# Nanobody substitutions against exodeoxyribonuclease VII small subunit

The target is the exodeoxyribonuclease VII small subunit from Cyanobacteriota.

Target sequence: MSNPPLSEEIKSWKRDAEQLSYEESLTALDLLLAELQNDAVPMAELQRHYQRGQVYLEHCESLLRSTEQAVIELNPQTLTPLDDA

Starting nanobody, numbered sequentially along the chain: QVQLQESGGGLVQTGGSLRLSCKASGRGFILYSMAWSRQAPGKQREFVASIDLLVDRTYYSGSVKGRFTVSRDNAKETVYLQMNDLKPEDSAVYYCAAGLGSALSRGSLDADYWGRGTQVTVSS

The two are predicted to dock like this:
Amino acid sequence: MSNPPLSEEIKSWKRDAEQLSYEESLTALDLLLAELQNDAVPMAELQRHYQRGQVYLEHCESLLRSTEQAVIELNPQTLTPLDDA
Amino acid sequence: QVQLQESGGGLVQTGGSLRLSCKASGRGFILYSMAWSRQAPGKQREFVASIDLLVDRTYYSGSVKGRFTVSRDNAKETVYLQMNDLKPEDSAVYYCAAGLGSALSRGSLDADYWGRGTQVTVSS
């Protein structure tokens, strides 16, 4: 099989995304969306590009949640530090 | 459809340098992974280097790492292979490849589009 199933591609993109910063992921997402808005891709490829964009979006959201949680943990009124055991 | 045209090959002495170009024609250039491969007479085609244009990540075979550099010019829709410190064993036909699959960016030869190739000959 010369092209893996989309589900395996999504796993690969998720693995690759772990090496990307928030800014790198956002830049990739912005570039991808710009190409889609310009109708630069064949209809047959659209699902693939949508799924790749979802991977980068979810990675960005994950990094933002981690940052948000770290800020909450520094609030002395409500929460203990992250190493609360 | 993407069409790929390599250029920049030629004859060079050992220790010399060449820069190959791969012009891509088609839409969605930055969504592709682009790769260079090479094939010497009587040998199987081998991976040389790649770039994932969307995330700007490169990958090199062990035999060329440190000597070859992939770069790109998005406005010209062109990928380059800068080859330094060339050796006789680098002599081959160099092919440009493009694909949407993630394996190409990790050193696979599994590409959707291929160029015709450009000859590089390194004399001793």
């Amino acid at each position: 099989m010369s092209n893996p199933p989309l589900s395996e591609e999504i796993k690969s993109w998720k693995r690759d995304a772990e090496q990307l910063s928030y800014e790198e992921s956002l830049t990739a997402l912005d570039l991808l969306l710009a190409e889609l808005q310009n109708d630069a891709v064949p209809m047959a490829e659209l699902q693939r590009h949508y799924q790749r964009g979802q991977v980068y979006l979810e990675h960005c959201e994950s990094l933002l949640r981690s940052t948000e949680q770290a800020v909450i943990e520094l609030n002395p009124q409500t929460l203990t530090p992250l190493d609360d055991a | 459809q993407v069409q790929l045209q390599e250029s920049g090959g030629g004859l060079v002495q050992t220790g010399g340098s060449l820069r190959l170009s791969c012009k891509a024609s088609g839409r969605g250039f930055i969504l592709y992974s682009m790769a260079w491969s090479r094939q010497a007479p009587g040998k199987q085609r081998e991976f040389v280097a790649s770039i994932d244009l969307l995330v700007d990540r490169t990958y090199y075979s062990g035999s060329v790492k440190g000597r070859f550099t992939v770069s790109r010019d998005n406005a010209k829709e062109t990928v380059y292979l800068q080859m330094n410190d060339l050796k006789p064993e680098d002599s081959a036909v160099y092919y440009c490849a493009a694909g949407l699959g993630s394996a190409l960016s990790r050193g696979s030869l599994d590409a959707d589009y291929w160029g015709r190739g450009t000859q590089v000959t390194v004399s001793s």

Every structure here is computed, and every verdict on binding comes from a prediction of the interface rather than a measurement.

## Trial 1

Q: The binder's Asp52, in CDR2, forms a salt bridge with target Arg52. What does asparagine in its place do?

A: It is predicted to weaken binding. The nanobody shifts, and Asn52 hydrogen-bonds to target Glu35 instead. Losing the charge that paired with the arginine probably loosens the original arrangement.

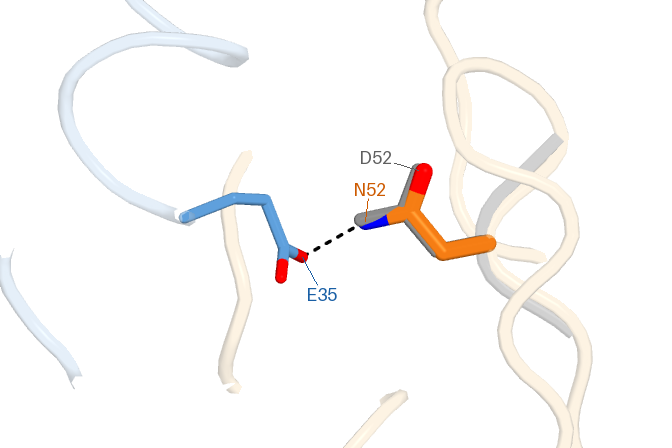
Asparagine in place of Asp52 beside target Glu35, with the old side chain gray, the new one orange and target residues blue. Throughout, dashed lines are the polar contacts of just the one model drawn; the text goes by what most predictions agree on, which may be fewer bonds.

## Trial 2

Q: CDR2's Leu54 nestles among target Ala28, Leu31, Leu32, Arg52 and Tyr56. How does phenylalanine fare here?

A: Predicted affinity decreases sharply. The ring keeps most of those partners and its backbone hydrogen-bonds to target Arg52, but it leaves Ala28 and the binding orientation changes. Hydrophobicity alone seems insufficient.

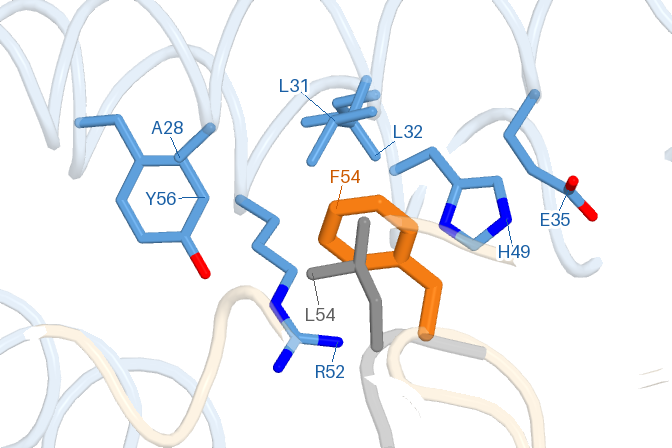
Phenylalanine in place of Leu54, with target Ala28, Leu31, Leu32, Arg52 and Tyr56.

## Trial 3

Q: Arg57 of CDR2 bonds to the target's Gln19 backbone and pairs with its Glu24. What about tyrosine in place of Arg57?

A: This is predicted to be severely damaging. The nanobody docks differently, and Tyr57 finds no lasting partner. The long, positive side chain was probably an anchor.

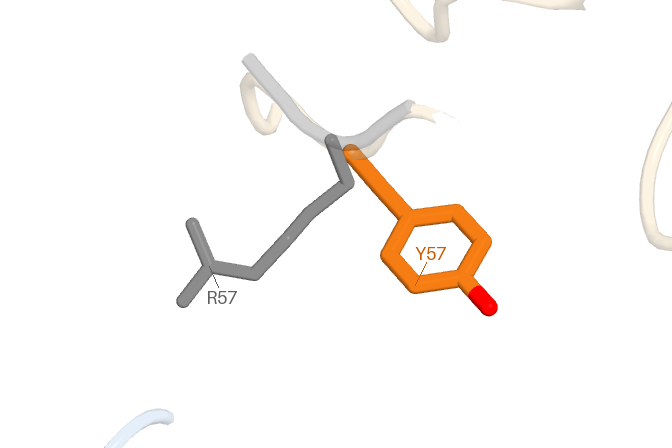
Tyrosine in place of Arg57, with no target residue near enough to draw.

## Trial 4

Q: Ser102 in CDR3 only grazes target Ser12 and Trp13. What happens with glycine in its place?

A: The substitution is predicted to be advantageous and joins the parent sequence. The Gly102 backbone hydrogen-bonds to target Asp16, the binder's Ala103 backbone bonds to target Ser12, and its Arg106 settles against target Arg15. Small, flexible glycine may let the loop lie closer to this helix.

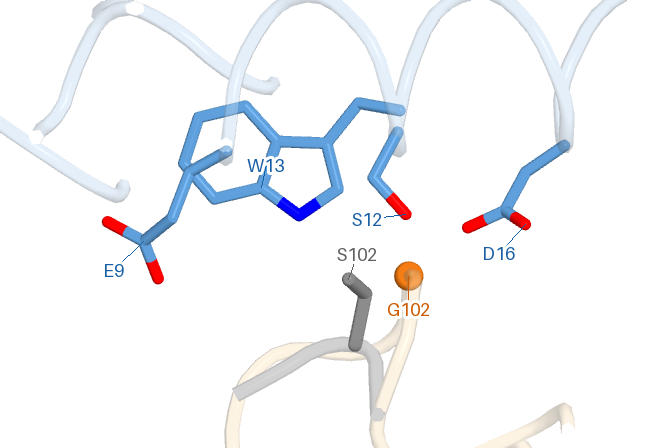
Glycine in place of Ser102, with target Glu9, Ser12, Trp13 and Asp16.

## Trial 5

Q: The binder's Leu54 now rests against target Ala28, Leu31, Arg52 and Tyr56. What does asparagine in its place bring?

A: Binding is predicted to weaken greatly, and no reliable docked arrangement emerges. A polar amide is probably a poor match for this largely nonpolar patch.

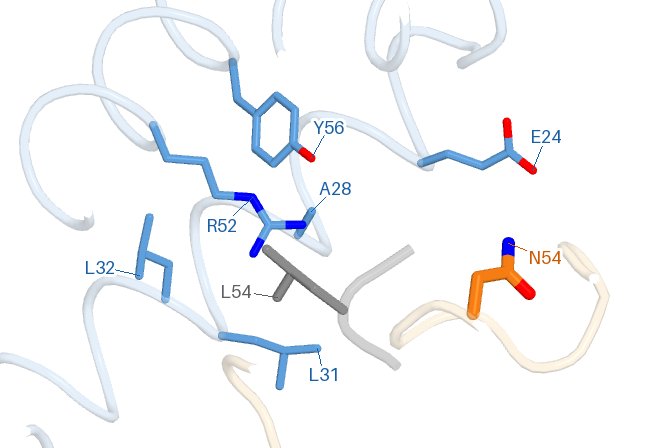
Asparagine in place of Leu54, with target Ala28, Leu31, Arg52 and Tyr56.

## Trial 6

Q: CDR3's Ala111 just brushes target Asn3. Does serine in place of Ala111 matter?

A: It is predicted to be deleterious. Ser111 skims target Met1. The binder's Leu100 gains contact with target Glu45 while its Tyr113 stops leaning on that residue, and the bond from Gly102 to target Asp16 disappears. The cost may come indirectly, through the loop's shape.

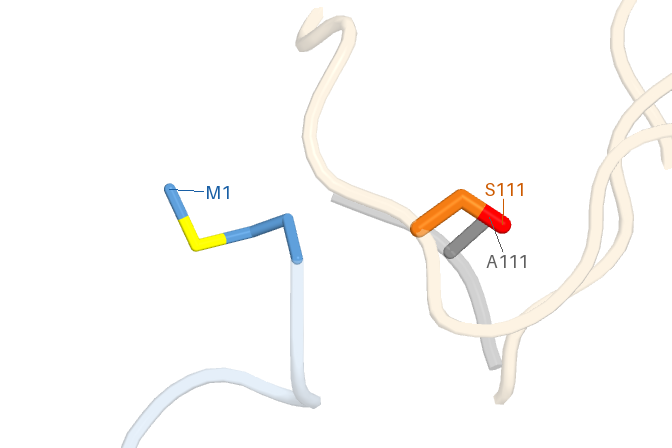
Serine in place of Ala111, with target Met1.

## Trial 7

Q: What about arginine in place of Leu54, the binder's contact with target Ala28, Leu31, Arg52 and Tyr56?

A: A steep decrease in affinity is predicted, and the model cannot place the nanobody with confidence. A long positive side chain likely suits neither the nonpolar surface nor the neighboring target Arg52.

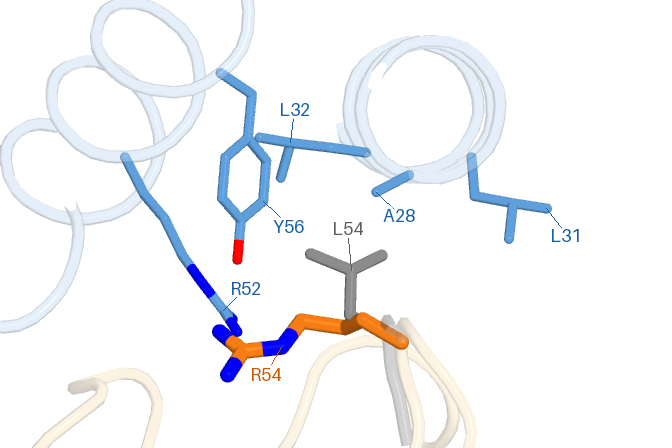
Arginine in place of Leu54, with target Ala28, Leu31, Arg52 and Tyr56.

## Trial 8

Q: Leu100 in CDR3 lies against target Trp13, Arg48 and His49, and its backbone bonds to Trp13. How does glutamine do here?

A: It is predicted to be highly damaging. Gln100 hydrogen-bonds to target Glu45 and His49 but leaves Trp13 and Arg48. The binder's Tyr32 also loses target Glu45, and Gly102 loses target Asp16. The new polar bonds apparently cannot replace leucine's packing.

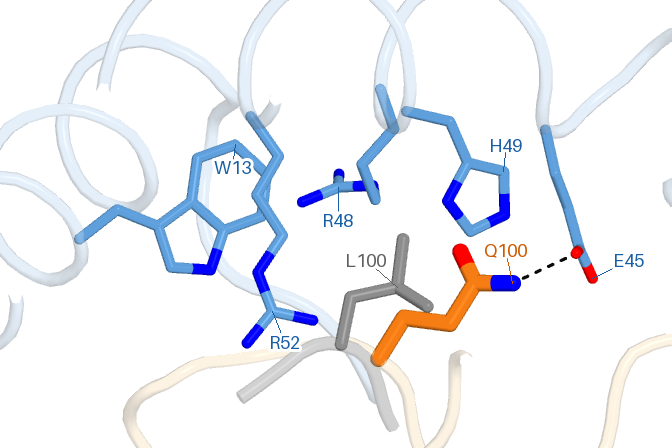
Glutamine in place of Leu100, with target Trp13, Glu45, Arg48 and His49.

## Trial 9

Q: Gly28 in CDR1 shares a backbone hydrogen bond with target Ala40. What follows from serine in its place?

A: The change is predicted to be neutral, and the parent sequence keeps glycine. Ser28 bonds to target Glu35 and the Ala40 backbone, which the binder's Arg27 now reaches too. These bonds may merely replace ones made to water.

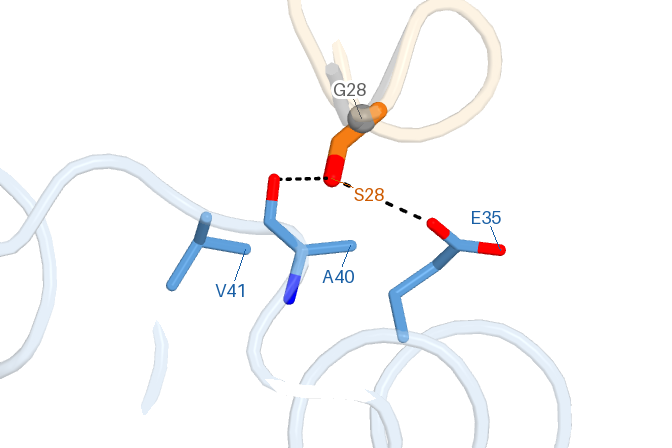
Serine in place of Gly28, with target Glu35, Ala40 and Val41.

## Trial 10

Q: CDR3's Arg106 bonds to target Ser12, pairs with Asp16 and lies against the similarly charged Arg15. What does isoleucine in its place do?

A: Predicted affinity decreases. Ile106 makes no persistent contact, the binder's Ala103 and Tyr113 lose interactions, and its Asp112 sits near the negative target Glu9. Arginine's polar bonds seem to outweigh any repulsion from Arg15.

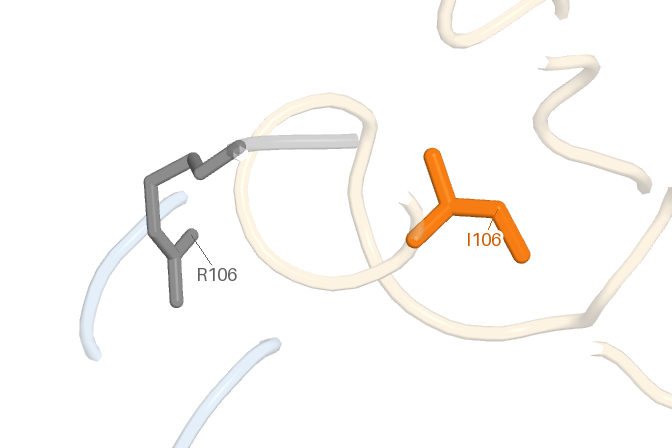
Isoleucine in place of Arg106, with no target residue in drawing range.

## Trial 11

Q: The binder's Arg57 holds target Glu24 and the Gln19 backbone. How does asparagine compare?

A: It is predicted to weaken binding substantially. Asn57 only grazes target Glu35, while the binder's Val55 leaves target Tyr56 and its Ala103 releases target Ser12. Like tyrosine, asparagine lacks the positive charge this site appears to need.

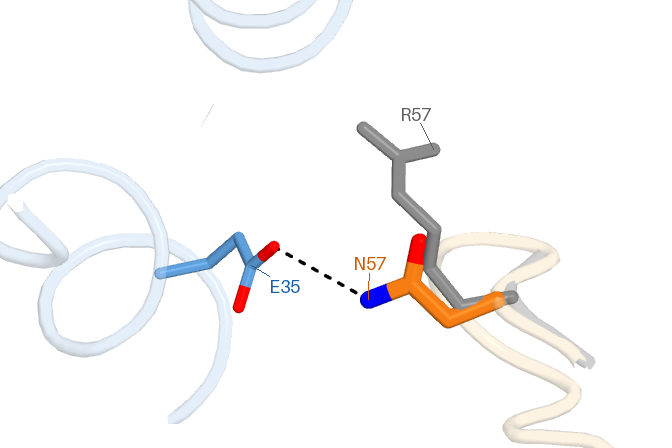
Asparagine in place of Arg57, with target Glu35.

## Trial 12

Q: The binder's Asp52 pairs with target Arg52 but also sits near the negative target Asp16. What about leucine in place of Asp52?

A: A strongly deleterious effect is predicted. Leu52 rests on target Asp16, the salt bridge is gone, and the binder's Gly28 and Tyr32 lose target Ala40 and Glu45, respectively. Both uncharged replacements suggest that the salt bridge matters.

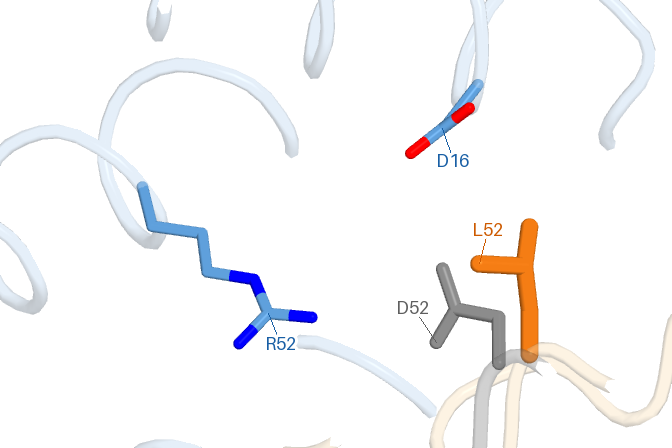
Leucine in place of Asp52, with target Asp16 and Arg52.

## Trial 13

Q: Ser105 in CDR3 has no consistent partner on the target. What does aspartate in its place do?

A: It is predicted to strengthen binding and is carried into the parent sequence. Yet Asp105 lies near the like-charged target Asp16, the binder's Gly28 loses its bond to target Ala40, and its Leu54 leaves target Leu31. The contacts do not explain the gain.

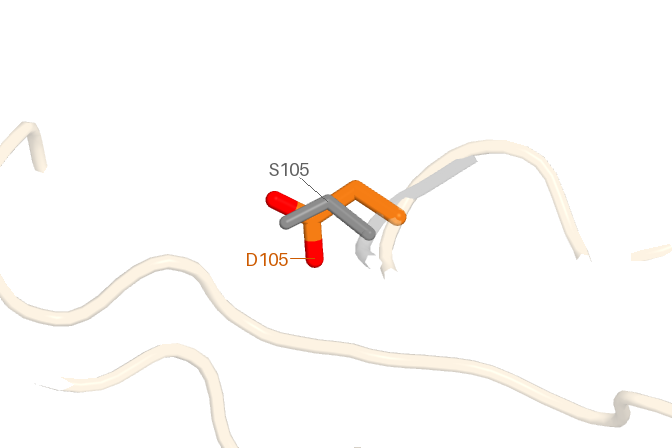
Aspartate in place of Ser105, with no target residue close enough to show.

## Trial 14

Q: CDR3's Tyr113 leans on target Glu45 and hydrogen-bonds to it. How does phenylalanine in place of Tyr113 fare?

A: Binding is predicted to weaken. Phe113 scarcely reaches Glu45, and the binder's Arg106 loses a bond to target Ser12. The hydroxyl probably holds the ring against the glutamate.

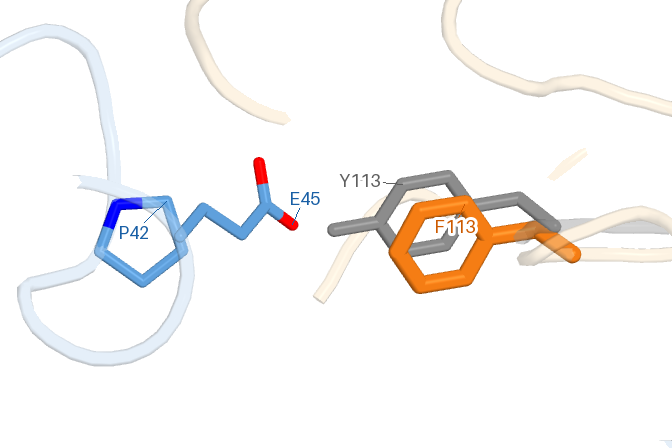
Phenylalanine in place of Tyr113, with target Pro42 and Glu45.

## Trial 15

Q: Val55 in CDR2 fits against target Leu20 and Tyr56. What happens with phenylalanine in its place?

A: Predicted affinity decreases steeply, and the complex has no dependable arrangement. The ring may be too bulky for the space that valine fills.

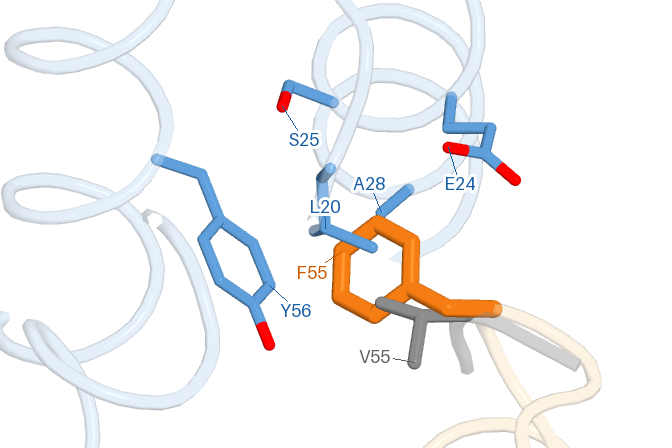
Phenylalanine in place of Val55, with target Leu20, Glu24, Ala28 and Tyr56.

## Trial 16

Q: CDR3's Asp110 lightly brushes target Pro4. What is the effect of asparagine in its place?

A: It is predicted to be tolerated, with no clear gain, so aspartate stays. Asn110 only skims target Met1 and Pro4, and the charge seems unimportant at this edge.

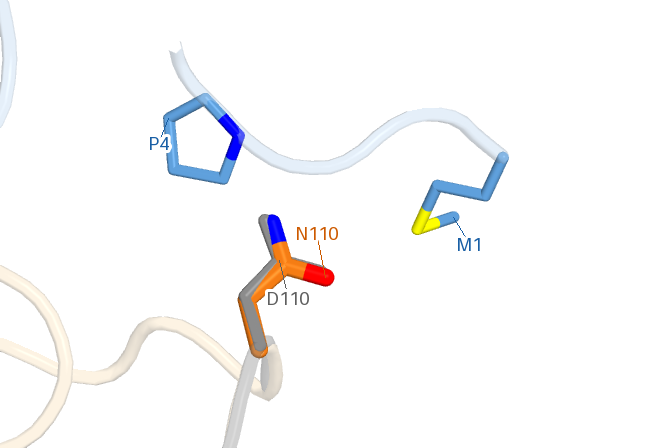
Asparagine in place of Asp110, with target Met1 and Pro4.

## Trial 17

Q: The binder's Leu31, in CDR1, lies against target Leu32, Glu35 and His49, and its backbone bonds to target Arg52. What about arginine here?

A: This is predicted to be very damaging. Arg31 forms salt bridges with target Glu35 and Glu45 and reaches Ala40 and Val41, but abandons Leu32 and His49. The binder's Leu100 and Tyr113 also lose packing, though Leu54 gains some. The charge pairs apparently cannot repay the lost fit.

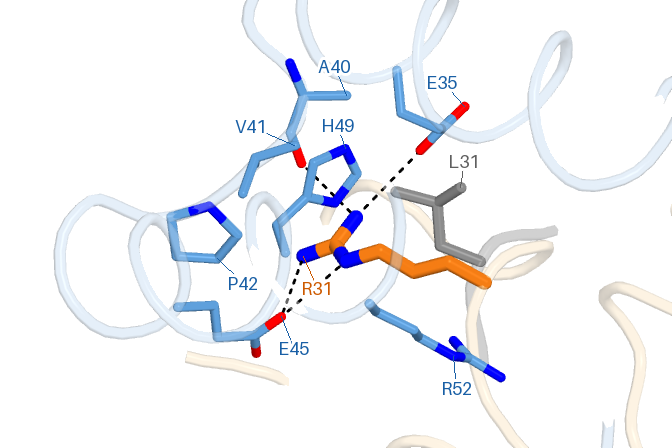
Arginine in place of Leu31, with target Glu35, Ala40, Val41, Glu45 and His49.

## Trial 18

Q: The binder's Leu54 now contacts target Ala28, Arg52 and Tyr56. How does tyrosine in its place do?

A: A large decrease in affinity is predicted. The nanobody repositions, with Tyr54 against target Leu31 and its backbone bonded to target Arg52. Since aromatic, polar and charged replacements all fare poorly, the site probably needs both leucine's shape and its nonpolar character.

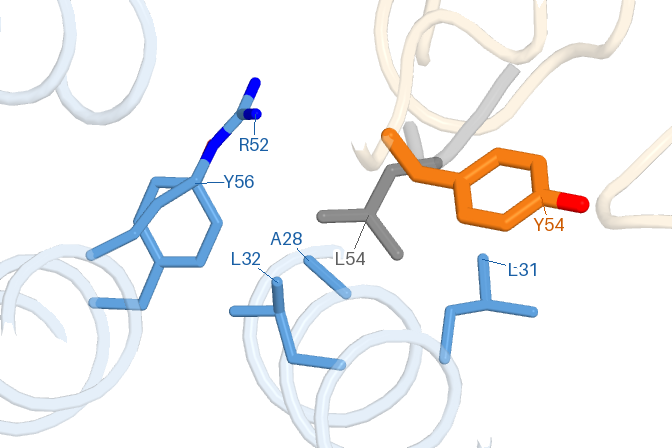
Tyrosine in place of Leu54, with target Ala28, Leu31, Arg52 and Tyr56.

## What the target wants

The best design carries glycine in place of Ser102 and aspartate in place of Ser105. It is predicted to bind much more strongly than the starting nanobody, with a confidently modelled interface.

Final sequence: QVQLQESGGGLVQTGGSLRLSCKASGRGFILYSMAWSRQAPGKQREFVASIDLLVDRTYYSGSVKGRFTVSRDNAKETVYLQMNDLKPEDSAVYYCAAGLGGALDRGSLDADYWGRGTQVTVSS

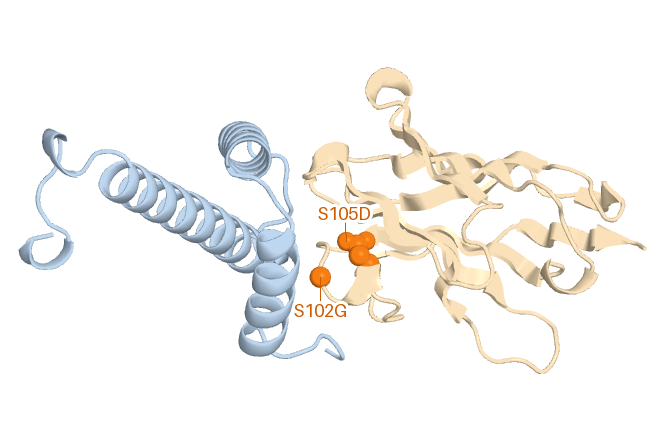
The whole final complex, with the target pale blue, the binder pale orange and the substituted side chains as orange spheres.

The predictions favor aliphatic side chains against the target's helices: the binder's Leu31 on target Leu32 and His49, Leu54 on Ala28 and Tyr56, Val55 on Leu20 and Tyr56, and Leu100 on Trp13, Arg48 and His49. They also favor specific polar partners: the binder's Asp52 for target Arg52, Arg57 for Glu24, Arg106 for Asp16 and Ser12, and the Tyr113 hydroxyl for Glu45.

Within CDR3, they prefer glycine at 102, alanine over serine at 111 and, for unclear reasons, aspartate at 105. Binder positions 28 and 110 accept the modest changes tried.

The predictions argue against aromatic rings at binder positions 54 and 55, against removing the charges at 52, 57 or 106, and against trading leucine's packing at 31, 54 or 100 for polar or charged groups, even when these make new bonds.